User: The target is a response regulator with a CheY-like receiver domain and a winged-helix DNA-binding domain, from the Terrabacteria group, possibly just one domain of it: MDIPGRRARVNGVDVDLTKREFDLLAVLAEHKTAVLSRAQLLELVWGYDFAADTNVVDVFIGYLRRKLEAGGGPRLLHTVRGVGFVLRMQ

The starting antibody Fv is: VH: EVQLVQSGAEVKKPGESLRISCKGSGYRLKLASLEWVRQMPGKGLEWMGDILITINTKTYSPSFQGHVTISADKSISTAYLQWSSLKASDTAMYYCARDSGLDPVDGAYWGQGTLVTVSS VL: DIVMTQTPLSLPVTPGEPASISCKSSQSLFDSVEGKTFLTWYLQKPGQSPQLLIYWASNRFSGVPDRFSGSGSGTDFTLKISRVEAEDVGVYYCQNVLKSPDTFGQGTKLEIK

Computed backbone of the complex, before any changes:
Amino acid sequence: MDIPGRRARVNGVDVDLTKREFDLLAVLAEHKTAVLSRAQLLELVWGYDFAADTNVVDVFIGYLRRKLEAGGGPRLLHTVRGVGFVLRMQ
Amino acid sequence: EVQLVQSGAEVKKPGESLRISCKGSGYRLKLASLEWVRQMPGKGLEWMGDILITINTKTYSPSFQGHVTISADKSISTAYLQWSSLKASDTAMYYCARDSGLDPVDGAYWGQGTLVTVSS
Amino acid sequence: DIVMTQTPLSLPVTPGEPASISCKSSQSLFDSVEGKTFLTWYLQKPGQSPQLLIYWASNRFSGVPDRFSGSGSGTDFTLKISRVEAEDVGVYYCQNVLKSPDTFGQGTKLEIK
């Protein structure tokens, strides 16, 4: 992935992401192997410092996952039930 | 209340360096991302780039790539726009604004502007 | 890059009459994932920072008078003012907020005749 240029590539092919989708991916990639909670992702991507009752993170995770996998690539974005989300390159 | 407060007006000569700032303040709001917008005298708004402050990820408009540097210091909720060598054509008003992330009402938060005048 | 094209660039109006501003994007601003259209309208009054008028193409920001309305989806958008008032003078901008760079339209200067 080329995070500084806001480009995401899987197997050398650009993935067409919206600005929000890319920022979410970039945050997960920066914290590789760490499981980030919904509250942590709201703070890191949207700048909220309060608990919000929203499914916005889940919606964006689902869309991001579909785009990353669209070219037949591996499952990179994993849900850890009751905890959060993690990006694993393997 | 959320506010974006920019540094004061600057008068510079061509070839000089400059860094201007934009500080976010306000109860219960952290500065996650911030964008810079140029407005040349008598002209429209031009998006220059943004920064996701939490991980220091920057995006530039092709027109500004390589000419300006966007940076931030998250410990003081401040973003920066800087030039290593100013040109007269950099004379403009520069605004910072909240990136309108998932909540588009964040687009309501603009700094007051910093006027930069570059003349010999 | 998404190109945003506004028409007209100059809009003289008589107070009390309606006004309409067009904005066209070179790509759809609709995100099927969220079901929203990522088009924002701003007003920049003389000597001021831009102020948010409309988000998601048609949603009025808090405190914006109901004489302002936004419409459109996909690539064709319209900002309407049902009855122009003297306080409405300034330059109106549309902005793509779907994909970087977050390009602006050229601006439409609204003036009282």
């Amino acid at each position: 992935m080329d995070i500084p240029g806001r480009r995401a590539r899987v197997n050398g092919v650009d993935v067409d992401l919206t600005k929000r989708e890319f920022d979410l991916l970039a945050v997960l990639a920066e914290h590789k192997t760490a499981v980030l909670s919904r509250a942590q992702l709201l703070e890191l991507v949207w700048g909220y410092d309060f608990a919000a009752d929203t499914n916005v993170v889940d919606v964006f995770i689902g869309y991001l996952r579909r785009k990353l996998e669209a070219g037949g690539g591996p499952r990179l974005l994993h849900t850890v039930r009751g905890v959060g989300f993690v990006l694993r390159m393997q | 209340e959320v506010q974006l407060v920019q540094s004061g007006a600057e008068v510079k000569k061509p070839g000089e360096s400059l860094r201007i700032s934009c500080k976010g303040s306000g109860y219960r709001l952290k500065l996650a991302s911030l964008e810079w917008v140029r407005q040349m005298p008598g002209k429209g708004l031009e998006w220059m780039g943004d920064i996701l402050i939490t991980i220091n990820t920057k995006t530039y408009s092709p027109s500004f790539q390589g000419h300006v540097t966007i940076s931030a210091d998250k410990s003081i909720s401040t973003a920066y726009l800087q030039w290593s060598s100013l040109k007269a054509s950099d004379t403009a008003m520069y605004y910072c604004a909240r990136d309108s992330g998932l909540d588009p009402v964040d687009g309501a938060y603009w700094g007051q502007g910093t006027l930069v005048t570059v003349s010999s | 890059d998404i190109v945003m094209t506004q028409t007209p660039l100059s809009l003289p109006v008589t107070p009390g009459e309606p006004a309409s501003i067009s904005c066209k994007s070179s790509q759809s601003l609709f995100d099927s994932v969220e079901g929203k259209t990522f088009l924002t309208w701003y007003l920049q009054k003389p000597g001021q920072s831009p102020q948010l008028l409309i988000y998601w193409a048609s949603n009025r920001f808090s405190g914006v008078p109901d004489r302002f309305s936004g419409s459109g989806s996909g690539t064709d958008f319209t900002l309407k003012i049902s009855r122009v008032e003297a306080e409405d003078v300034g330059v109106y901008y549309c902005q793509n907020v779907l994909k970087s760079p977050d390009t602006f339209g050229q601006g439409t200067k609204l003036e009282i005749k």

Where is the site?

Reply: It spans helical residues around K19 to H31, E43 to W46 and F60 to K67, plus nearby stretches including R6, D16 to T18 and G47 to F50. Target residues have no prefix, while H: and L: mark the binder's heavy and light chains, each numbered sequentially. All structures and binding effects here are model predictions, untested by experiment.

User: What do H:D50F and H:G101R do in the first trial?

Reply: They are expected to reduce affinity. H:D50 forms salt bridges with R6 and K19, and the H:G101 backbone hydrogen-bonds to R20. The variant has no reliable pose, but removing an acid and adding a base plausibly suits this positive patch poorly.

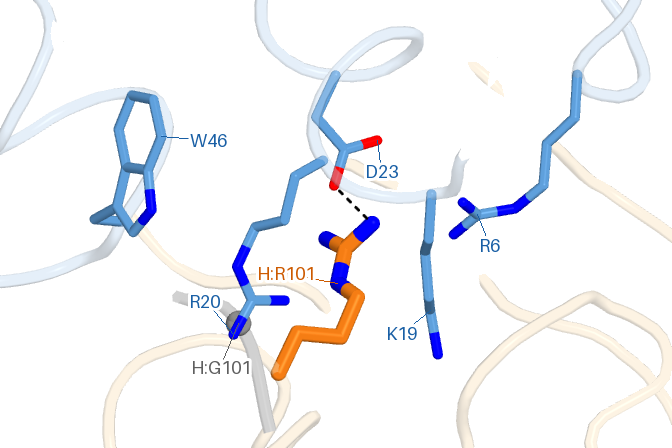
H:G101R near R6, K19 and R20, with the old side chain gray, the new one orange and target residues blue. Each close-up shows one of several predicted models, with close polar atoms joined by dashes; the text follows the consensus of the predictions, so the two can differ.

User: What about H:A32N?

Reply: The modelled interaction holds steady. Alanine packs against W46, whereas the polar asparagine only grazes E43, L44 and G47.

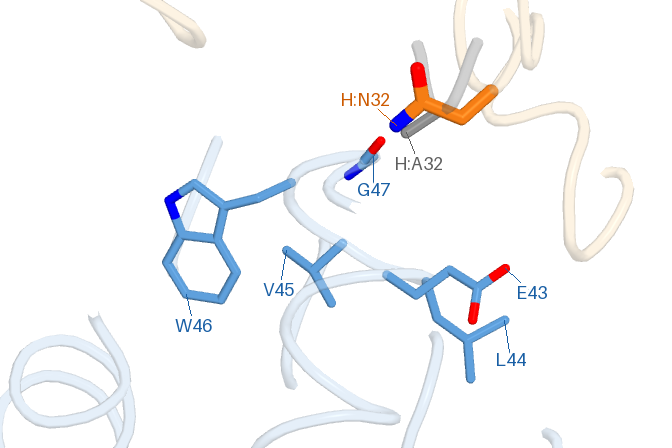
H:A32N beside target residues E43 to G47.

User: And L:V33R with L:K99F?

Reply: Predicted affinity is about the same. Arginine keeps valine's packing on Y63, loses its backbone hydrogen bond there and reaches V59 and F60. It pairs with E21 but sits near the positive K67. Phenylalanine trades lysine's D16 salt bridge for packing on L17 and T18. Gains and losses may cancel.

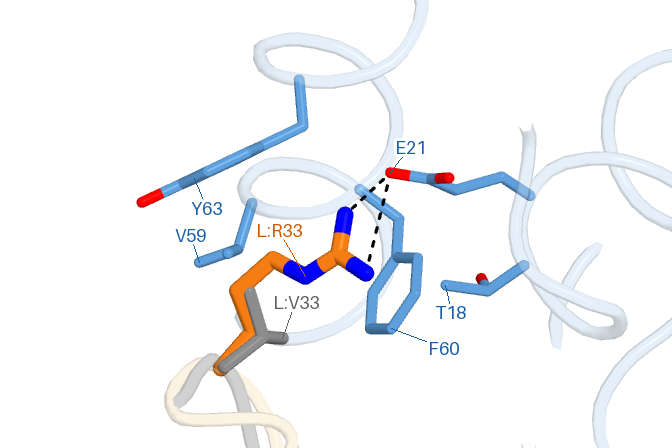
L:V33R with E21, V59, F60 and Y63.

User: How does H:G101F fare?

Reply: No real change in affinity is expected. The backbone hydrogen bond to R20 survives, and the ring's new packing on K19 brings no evident benefit.

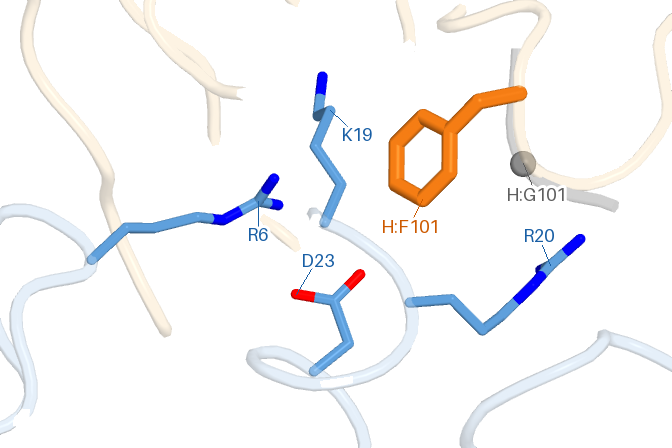
H:G101F near K19 and R20.

User: What follows from H:K30Y and H:L52V?

Reply: The modelled interaction gets weaker. In CDR-H1, H:K30 makes a salt bridge with E43 and a backbone hydrogen bond with G47; in CDR-H2, H:L52 rests on D23. Losing the charge or shortening the leucine could be responsible, but the new pose is too uncertain to tell.

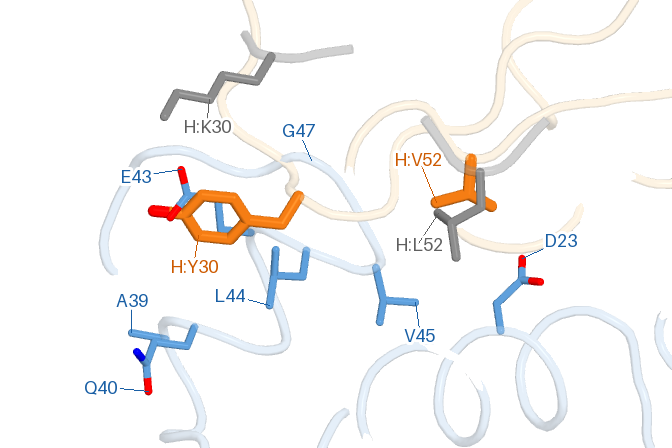
H:K30Y and H:L52V on the earlier pose, near D23, E43 and G47.

User: And H:L102F, in CDR-H3?

Reply: It leaves predicted affinity essentially unchanged. Leucine only brushes R20, while phenylalanine packs against W46. Elsewhere H:T59 loses its hydrogen bond to R6, perhaps offsetting that aromatic contact.

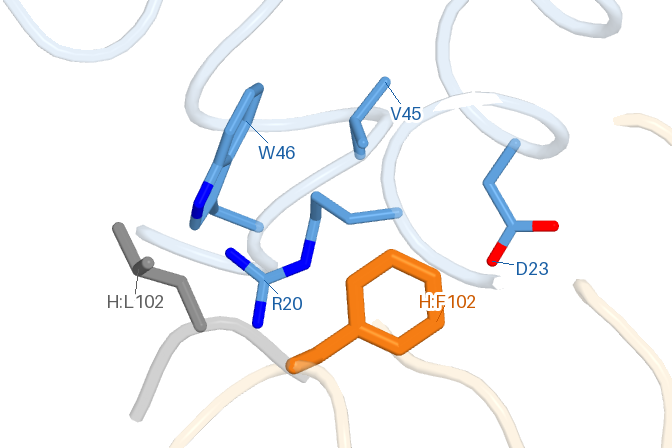
H:L102F near R20 and W46.

User: What happens with H:A32P and H:S100E?

Reply: They are expected to enhance affinity greatly, and this becomes the running best. Proline extends alanine's W46 contact to V45 and G47, and may stiffen CDR-H1. Neither serine nor glutamate at H:100 touches the target consistently.

The pose shifts: H:K30 packs on G47, L:D31 forms a salt bridge with K67, and L:V33 also rests against K67. Meanwhile H:T59 lets go of R6, and L:L98 of T18 and K19. Neither mutation can be credited alone.

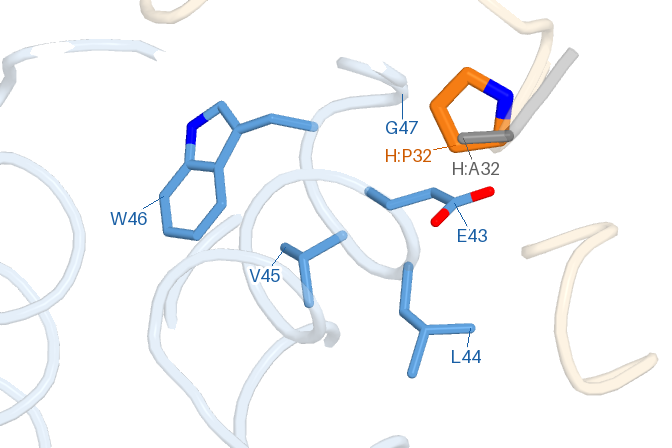
H:A32P beside V45, W46 and G47.

User: From that design, what does L:V33W do?

Reply: It weakens the modelled interaction. Valine lies against Y63, R66 and K67, and tryptophan loses Y63. Elsewhere L:D102 gains a salt bridge with K19, but H:D99 approaches the similarly charged D23. The bulky ring may fit this helix face less well.

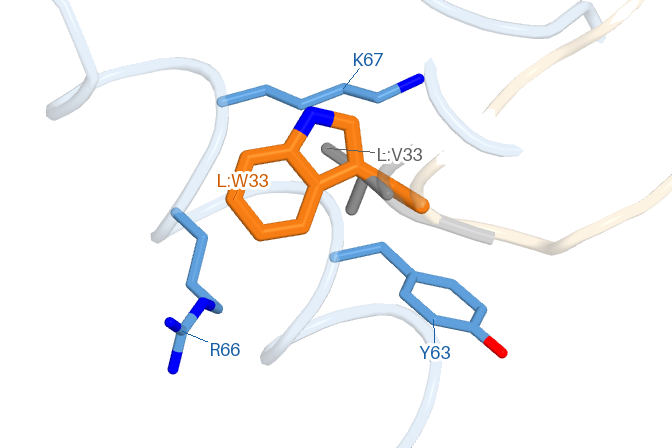
L:V33W with Y63, R66 and K67.

User: How about H:G101V with L:F38S?

Reply: Predicted affinity falls sharply, and no dependable pose emerges. H:G101 only skims R20, W46 and Y48, while L:F38 packs on T18. Serine removes that ring and branched valine may constrain CDR-H3, so either could contribute.

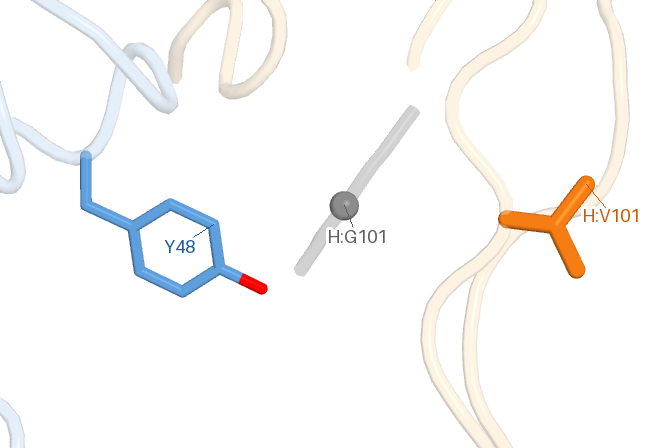
H:G101V on the earlier pose, near Y48.

User: And H:I55W with L:D31N?

Reply: The modelled interaction gets much weaker, with the pose unresolved. H:I55 sits against A26, V27 and E30, where tryptophan may be too large. Asparagine removes the charge with which L:D31 pairs with K67, though it should also relieve repulsion from E21.

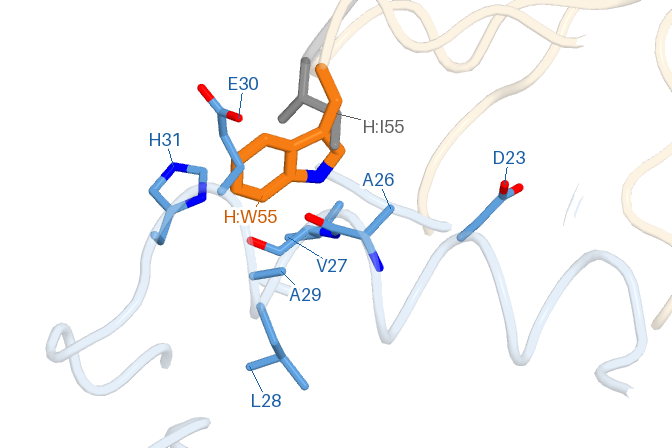
H:I55W on the earlier pose, against A26, V27 and E30.

User: What does H:P104D bring?

Reply: It is expected to enhance affinity and joins H:A32P and H:S100E in the running best. Neither residue makes a lasting target contact, so contacts do not explain this. Altered CDR-H3 shape or charge is a possibility.

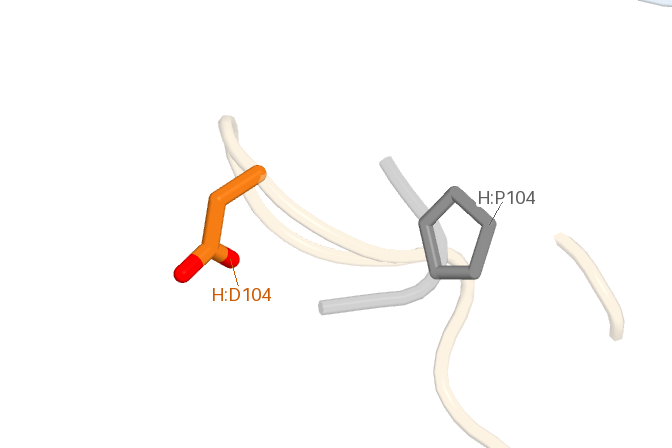
H:P104D, with no target residue close enough to draw.

User: What about L:F38R?

Reply: A large loss of affinity is predicted, with no trustworthy pose. The ring that packs on T18 gives way to a flexible, charged chain. Together with the earlier serine variant, this suggests that the phenylalanine matters, for that contact or for supporting neighbouring loops.

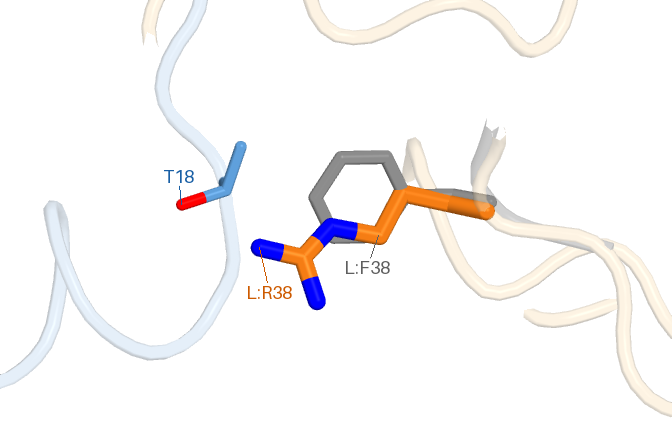
L:F38R on the earlier pose, beside T18.

User: And H:T54I with H:E100Y?

Reply: They are expected to reduce affinity considerably. Isoleucine still packs on L44 but lacks threonine's hydroxyl for bonding to its backbone. Tyrosine replaces an acid that has no stable target contact, and just grazes R20. The pose moves, separating H:K30 from D49, H:P32 from W46 and H:I55 from V27. Either mutation could drive that.

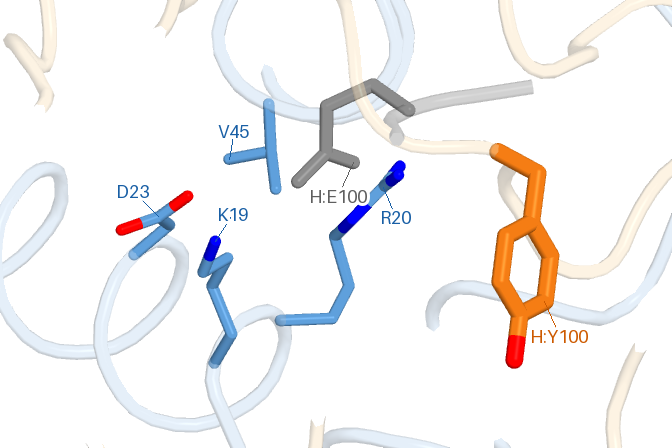
H:E100Y near K19, R20 and D23.

User: How do H:T59Y and L:S32E fare?

Reply: The modelled interaction becomes far weaker. The old residues only brush I3 and R66, respectively. Tyrosine packs on R6 and F22 and hydrogen-bonds to D23, while glutamate hydrogen-bonds to Y63. However, L:V33 loses R66, L:S100 loses G5, and L:D102 trades its R6 salt bridge for K19. The new contacts may come at the cost of the existing fit.

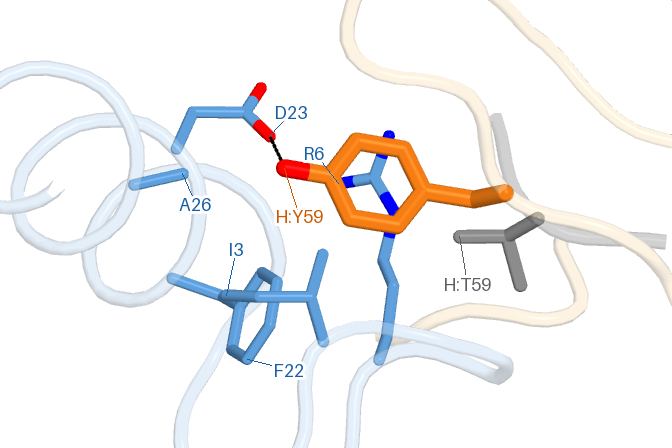
H:T59Y with R6, F22 and D23.

User: What about H:R98M?

Reply: Predicted affinity drops steeply, and the pose is uncertain. H:R98 hydrogen-bonds to the W46 backbone in the starting design but has no persistent target contact in the running best. Contacts therefore leave this unexplained; arginine may support the base of CDR-H3.

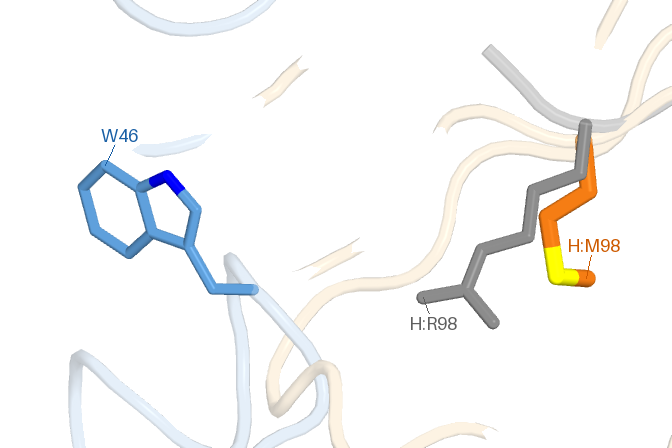
H:R98M on the earlier pose, near W46.

User: And H:R28V with H:I55F?

Reply: A much weaker interaction is modelled, without a convincing pose. Valine may be too short to replace arginine's packing on F50. Phenylalanine, like tryptophan, may crowd A26, V27 and E30, though neither aromatic is tried alone.

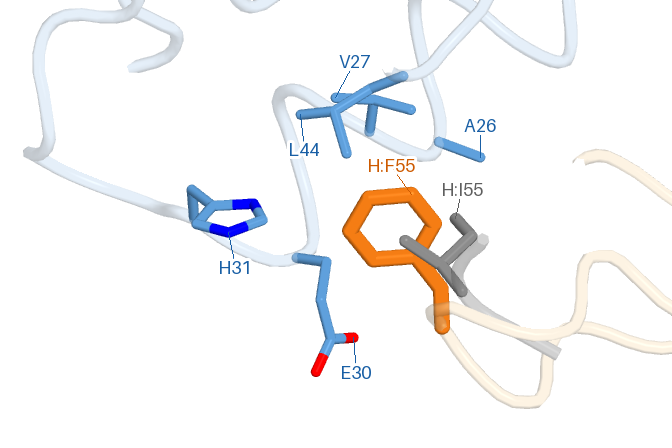
H:I55F beside A26, V27 and E30.

User: What do H:L29N and H:G101E do?

Reply: Affinity is expected to stay about level. Asparagine gives up leucine's packing on Y48, and glutamate skims R20 and W46 just as glycine does. L:E34 also stops packing on the acidic E21. The running best stands.

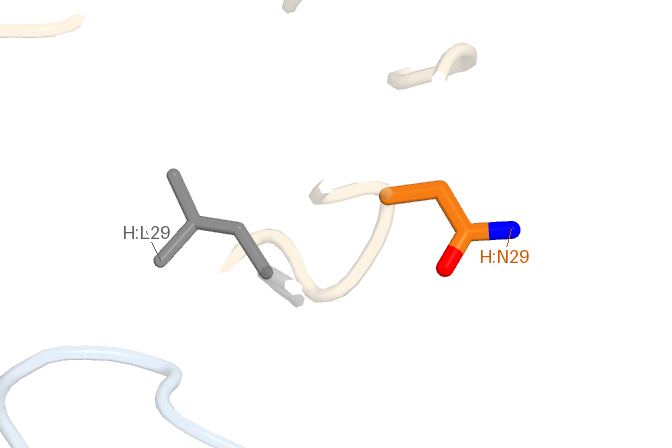
H:L29N, with no target residue near enough to show.

User: Which design is best overall?

Reply: The one carrying H:A32P, H:S100E and H:P104D, with a confidently modelled interface and much higher predicted affinity than the start: VH: EVQLVQSGAEVKKPGESLRISCKGSGYRLKLPSLEWVRQMPGKGLEWMGDILITINTKTYSPSFQGHVTISADKSISTAYLQWSSLKASDTAMYYCARDEGLDDVDGAYWGQGTLVTVSS VL: DIVMTQTPLSLPVTPGEPASISCKSSQSLFDSVEGKTFLTWYLQKPGQSPQLLIYWASNRFSGVPDRFSGSGSGTDFTLKISRVEAEDVGVYYCQNVLKSPDTFGQGTKLEIK

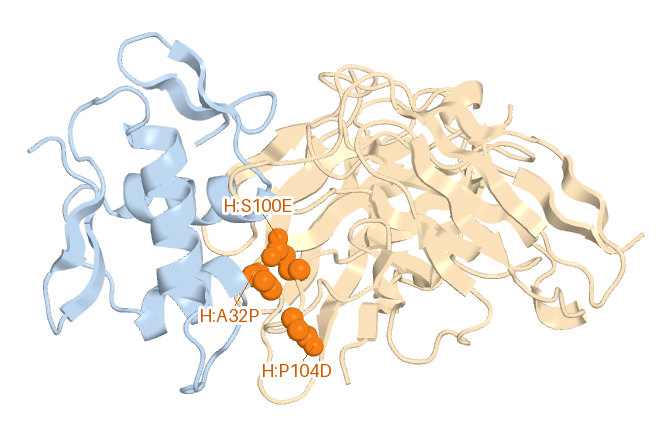
The final complex, with the target pale blue, the binder pale orange and the mutated side chains as orange spheres.

User: So what does this target want from a binder?

Reply: On the heavy chain, the predictions favor proline at H:32 against W46 and G47, a base at H:30 for E43, a hydroxyl at H:54 for the L44 backbone, and a compact aliphatic residue at H:55 on A26 and V27. On the light chain, they favor valine at L:33 along Y63, R66 and K67, and phenylalanine at L:38 on T18. Acids meet the target's bases, with H:D50 and L:D102 at R6 and L:D31 at K67. Much of this rests on paired mutations or modelled contacts, so individual contributions remain uncertain.

In CDR-H3, the predictions favor H:R98, H:D104 and, alongside the proline, H:E100, although none contacts the target steadily. They argue against tryptophan at L:33, replacing L:F38 or H:R98, and probably aromatics at H:55. Adding larger side chains simply to gain contacts brings no predicted benefit in these trials.